A lone leucine stands out at this site, ending a helical run of polar and charged residues, with tyrosines and a proline-rich loop nearby. It belongs to bacterial 7,8-dihydroneopterin aldolase, an enzyme of folate biosynthesis.

Target sequence: MDKIFFKQMYFYGYHGAYPEENRLGQRFYVDLELGLDLRPSALTDDLNKTVNYAEVYGAVRKEVEETQVQLVETLAERIADRLLQDFPIEQVLVRVTKPDPPIPGHYQAVGVEIFRSRA

The starting binder is a helical miniprotein of 64 residues: RNYKEYDEPIRSYAQKLIRWLRGGSELDEEQRKEQRERLDELEDDRPDLREIKREVREALDELD

This is the structural model for those sequences.
Amino acid sequence: MDKIFFKQMYFYGYHGAYPEENRLGQRFYVDLELGLDLRPSALTDDLNKTVNYAEVYGAVRKEVEETQVQLVETLAERIADRLLQDFPIEQVLVRVTKPDPPIPGHYQAVGVEIFRSRA
Amino acid sequence: RNYKEYDEPIRSYAQKLIRWLRGGSELDEEQRKEQRERLDELEDDRPDLREIKREVREALDELD
């Protein structure tokens, strides 16, 4: 299936199960793949037959910046649900990444990646 | 008992945040206000937490 993608949209949020995450916050990266047939818009050069990138960005921003959940799994699920509800897409891949988690160890990042389709 | 060992994640985390704020963070005025409000909610009944809150506030103030 054809896709529109967003790479490494970054936001500052307060999601997490630890008090320092909820109080100090951290950066979150969101990657998306929006599954839809791109031929209708491409063959007609019609903006009304595709997805508005700024509206998608705004929807993701609201979920990351205006809510607070404990799990990145929950955040990813909320993003996927909102995008499937608000945009004419068939599928969505959502990756939520914490580049600076408050977890001791030697790694670059932790995160989740989920795939959801219109039921 | 060594409080530094218990609080290592929060100290390391706060240092990363301070470096990010001072290194040209992209927080806007509303986000800085929210950060201050959440910082005020952090309990500071220990000297190390009070120092962390002070340092983060200073980093936020430098952005204004």

Every structure and outcome here is computed, and nothing is measured at the bench. Each round mutates the template, meaning the best design so far, and is compared with it. The starting design has no reliably predicted placement on the target.

## Round 1: A14G+L27I+E34V

The triple mutant A14G+L27I+E34V underperforms in silico. The changes fall in the binder's first helix, the following loop and the second helix. Neither version docks convincingly, so contacts offer no explanation. Glycine could loosen the first helix, but the three effects cannot be separated. The starting design remains the template.

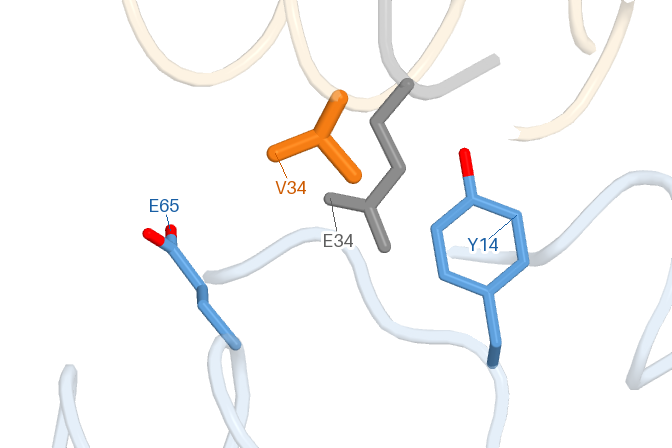
Binder mutation E34V near target Y14 and E65, with the old side chain in gray, the new one in orange and target residues in blue. Here and below, any dashes link polar atoms that lie close in one sampled model; the text follows the consensus of the predictions, so the two can differ.

## Round 2: D48I

With D48I, computed binding goes up. The binder now has a credible pose, yet I48, in its third helix, makes no consistent contact with the target. The benefit may be indirect, perhaps a steadier helical bundle, since isoleucine suits a helix better than aspartate does. D48I enters the template.

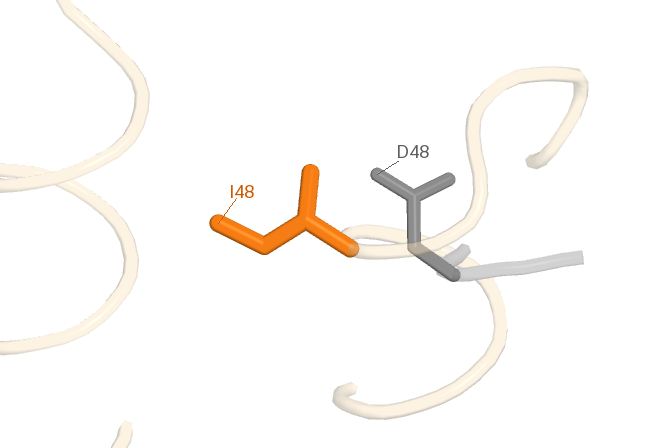
Binder mutation D48I, with no target residue near enough to be drawn.

## Round 3: E26A

E26A leaves computed binding essentially unchanged. The glutamate, in the loop after the binder's first helix, rests against target Y10, and alanine gives up that contact. The packing appears to contribute little in this design. The template keeps E26.

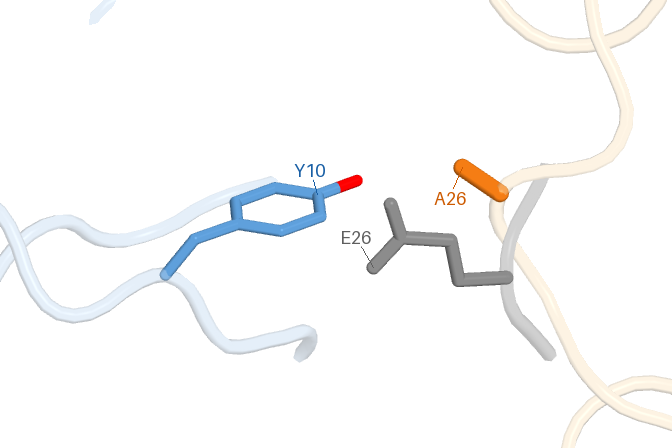
Binder mutation E26A beside target Y10.

## Round 4: Y13D

The modelled interface deteriorates with Y13D. From the binder's first helix, Y13 lies against target E20, E21, L24, Q26 and P102 and hydrogen-bonds to the backbone of G25. With aspartate, the pose becomes uncertain. A short, negative side chain probably fills this space poorly and is repelled by the target's glutamates. The mutation is dropped.

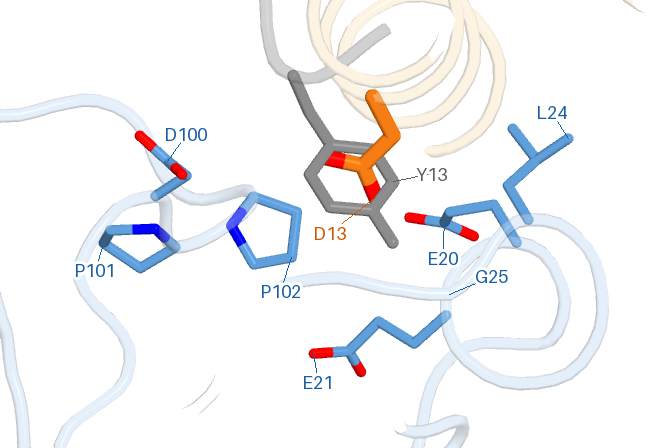
Binder mutation Y13D among target E20, E21, L24, G25 and D100 to P102.

## Round 5: L17F

L17F underperforms the template in silico. One helical turn beyond position 13, binder L17 nestles against target Y12 and L24. Phenylalanine is also hydrophobic, but with it the binder no longer docks reliably, which suggests that the rigid ring does not fit. Leucine stays.

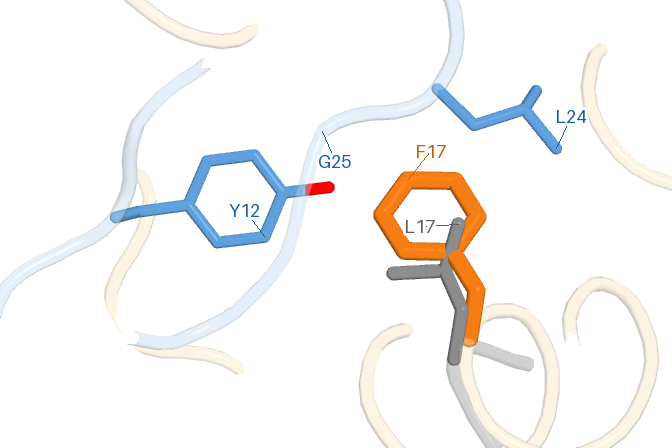
Binder mutation L17F next to target Y12, L24 and G25.

## Round 6: P9Q

P9Q improves the modelled interface. Proline in the binder's first helix touches target P102 and P104, while glutamine keeps only P104. Elsewhere, binder Y6 gains packing against target E20 and binder Y13 reaches target P101, although binder R46 loses its salt bridge to target E20. Replacing proline may let the helix settle more favorably. The template now carries D48I+P9Q.

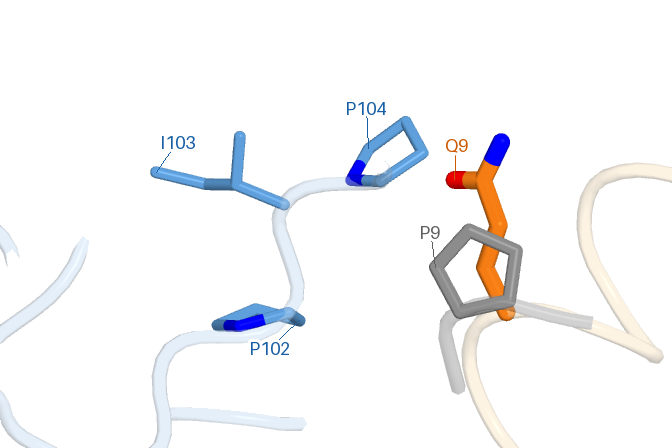
Binder mutation P9Q by target P102, I103 and P104.

## Round 7: K16N

Computed binding goes down with K16N. Both side chains at this first-helix position touch target D100, but binder Y13 loses its contact with target P101. Lysine's reach and positive charge plausibly suit the acidic D100 better than a short, neutral amide does. K16 is retained.

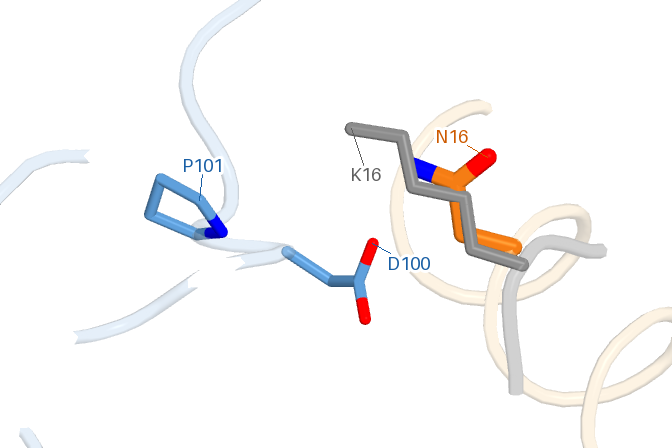
Binder mutation K16N facing target D100 and P101.

## Round 8: Q9A

Q9A performs about as well as the template in silico. Binder position 9 trades target P104 for Y18 and P102. Binder I10 picks up target Y18, and binder Y13 and L49 pick up target E20, while Y13 loses target P101. These exchanges seem to balance, and the template keeps Q9.

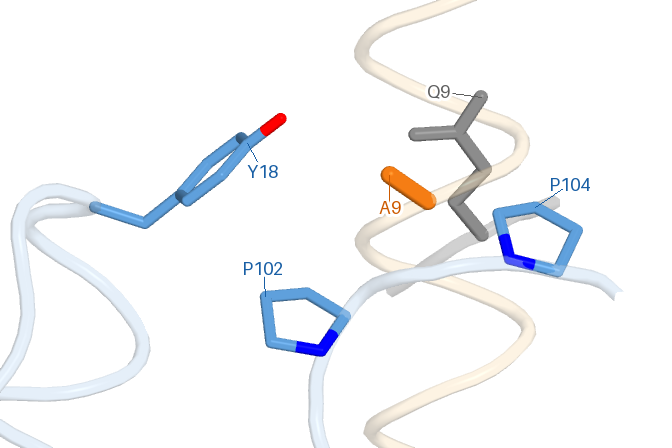
Binder mutation Q9A with target Y18, P102 and P104.

## Round 9: Y6L

Y6L lowers computed binding. Early in the binder's first helix, Y6 both leans on target E20 and hydrogen-bonds to it. Leucine has neither the ring nor the hydroxyl, and the prediction no longer settles on a pose. Tyrosine probably helps fix this end of the helix, and it stays.

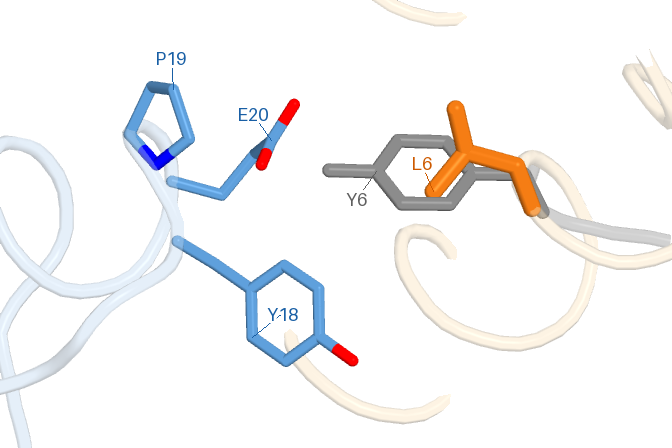
Binder mutation Y6L near target Y18, P19 and E20.

## Round 10: R38F

With R38F, the modelled interface deteriorates sharply. R38, in the binder's second helix, lies against target Y14 and R23 and hydrogen-bonds to target Q68 and the backbone of N22. Phenylalanine removes the like-charge pairing with R23, but it cannot make those hydrogen bonds, and no dependable pose remains. The polar contacts seem to outweigh any repulsion, and R38 is kept.

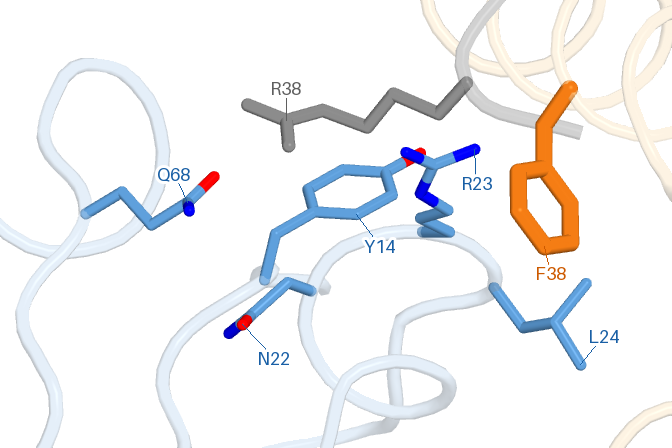
Binder mutation R38F amid target Y14, N22, R23, L24 and Q68.

## Round 11: A14Y

In silico, A14Y underperforms. Binder A14, in the first helix, only grazes target L24, and with tyrosine the placement becomes unreliable. The large ring likely crowds either the target or the binder's own helices. The template is unchanged.

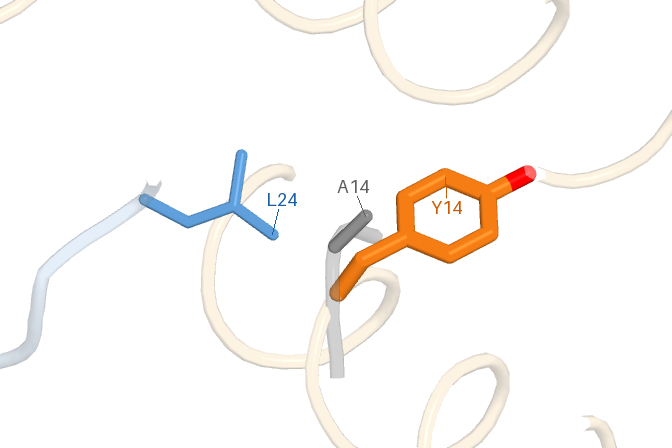
Binder mutation A14Y close to target L24.

## Round 12: Q9A+Y13L+E26D

For Q9A+Y13L+E26D, computed binding goes up by a large margin. Binder A9 again contacts target Y18 and P102. Binder L13 keeps the tyrosine's packing on target E21, L24, Q26 and P102 and adds E20, while giving up P101 and the hydrogen bond to the G25 backbone. Binder D26 hydrogen-bonds to target Y10, where E26 had no lasting contact in the template.

Nearby, binder S12 meets target P104, and binder K16 gains hydrogen bonds to the backbone of target P101 and I103. Binder Q31 and Q35 lose theirs to target E65 and the L24 backbone, respectively. The smaller side chains may seat the first helix better against the proline-rich loop. Q9A alone was neutral, so the gain presumably needs at least one of the other mutations, but neither is tested alone. All three enter the template.

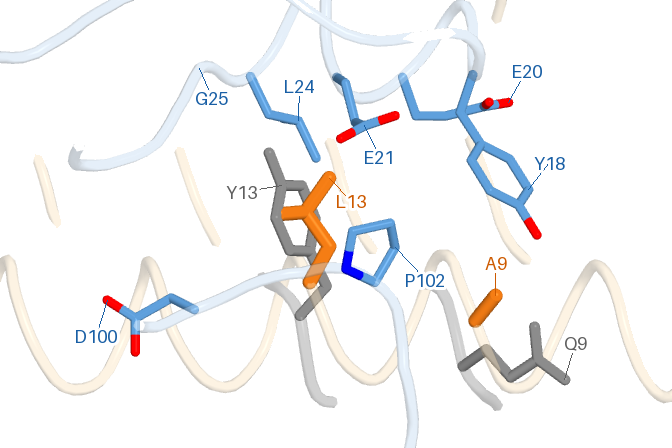
Binder mutations Y13L and Q9A with target Y18, E20, E21, L24, G25, D100 and P102.

## Round 13: L17N

L17N makes the modelled interface deteriorate. Binder position 17 exchanges its packing on target Y12 and L24 for hydrogen bonds to Y12 and the backbone of L24 and G25. Binder Q35 and V56 gain contacts with target L24, while binder L13 loses target Q26. The new bonds apparently do not repay the cost of burying an amide in place of leucine, so L17 remains.

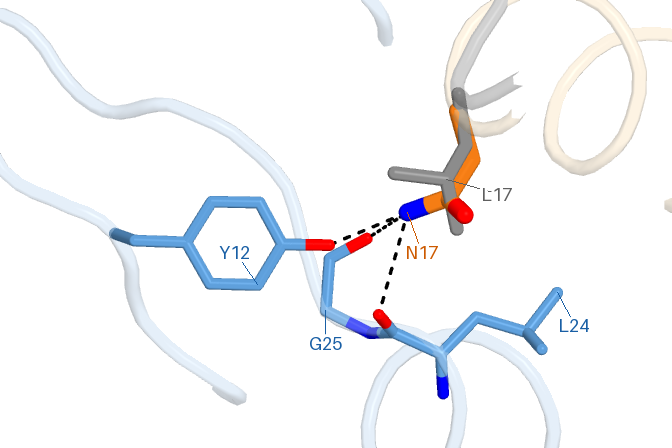
Binder mutation L17N with target Y12, L24 and G25.

## Round 14: L17M

Computed binding falls with L17M. Methionine still touches target L24 but misses Y12, and binder L13 loses target E20. Taken with the phenylalanine and asparagine results, this suggests that position 17 depends on leucine's branched shape as well as its hydrophobicity. The mutation is not kept.

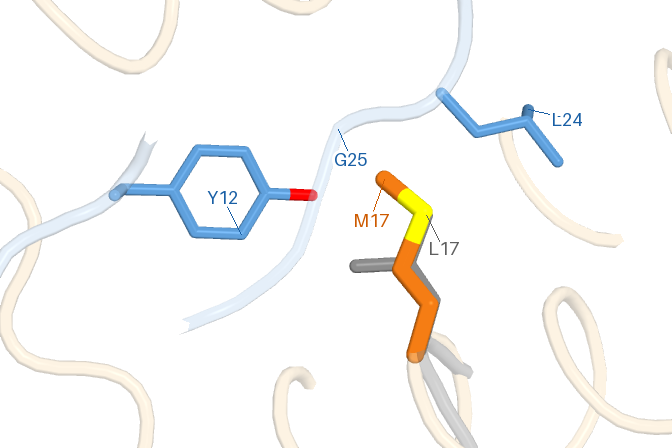
Binder mutation L17M alongside target Y12, L24 and G25.

## Round 15: A9R

A9R underperforms heavily in silico. Arginine keeps the contacts with target Y18 and P102 and forms a salt bridge with target E20. However, binder Y6 loses its hydrogen bond to E20 and its packing on Y18, and binder S12 leaves target P104. New contacts from binder I10, Q31 and Q35 do not make up for this. Arginine may compete with Y6 for the glutamate and shift the helix. The template keeps A9.

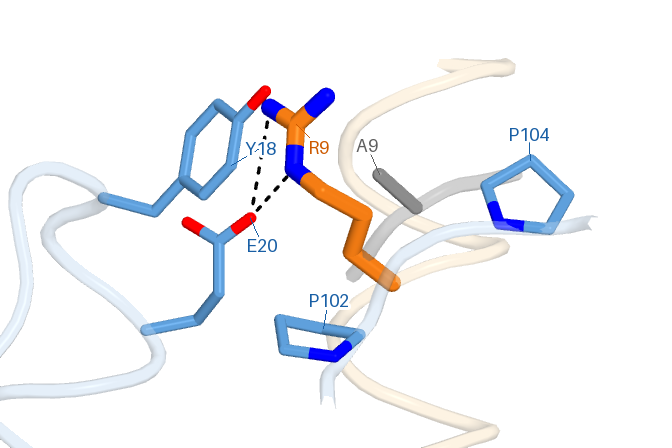
Binder mutation A9R among target Y18, E20, P102 and P104.

## Round 16: V56I

Computed binding goes down with V56I. In the binder's third helix, valine just brushes target L24, whereas isoleucine packs against it. The added contact does not explain the decline, though the extra methyl group might strain the bundle. V56 stays.

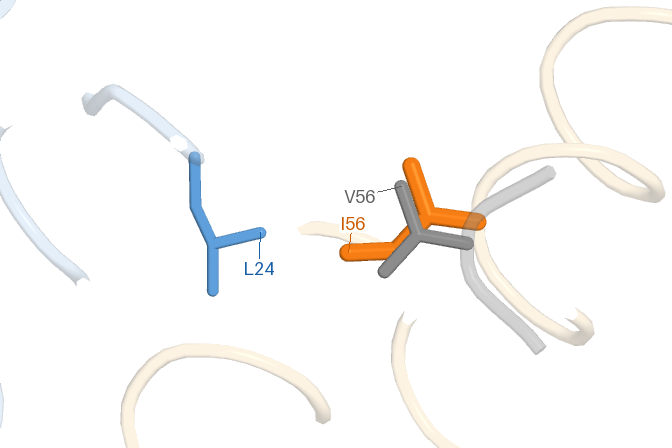
Binder mutation V56I near target L24.

## The resulting design

The best design is the one from round 12, which differs from the start by P9A+Y13L+E26D+D48I. It far outperforms the starting binder in silico, and its interface is predicted with confidence.

Final sequence: RNYKEYDEAIRSLAQKLIRWLRGGSDLDEEQRKEQRERLDELEDDRPILREIKREVREALDELD

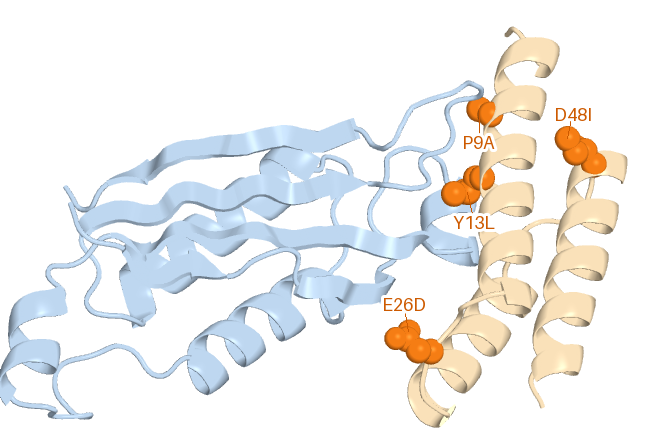
The whole final complex, with the target in pale blue, the binder in pale orange and side chains that differ from the start as orange spheres.

## What the predictions favor

The predictions favor a closely fitted hydrophobic patch around target L24, formed by binder L13, L17 and I52. Leucine at 17, which also covers target Y12, does better than every replacement tried. Binder W20 and L27 add packing on Y12, though neither is tested alone.

Around this patch, the models favor specific polar partners: binder Y6 for target E20, K16 for the target loop starting at D100, and R38 for target Q68 and the N22 backbone. Binder position 9 accepts alanine or glutamine, and isoleucine is preferred to aspartate at 48, away from the target. Binder D26 pairs with target Y10, but its separate value is unknown.

On the binder, the changes to avoid are a negative charge at 13, proline or arginine at 9, and added bulk at 14, 17 or 56. A new salt bridge, hydrogen bond or packing contact can come with lower computed binding, so each is best judged alongside what the rest of the interface loses.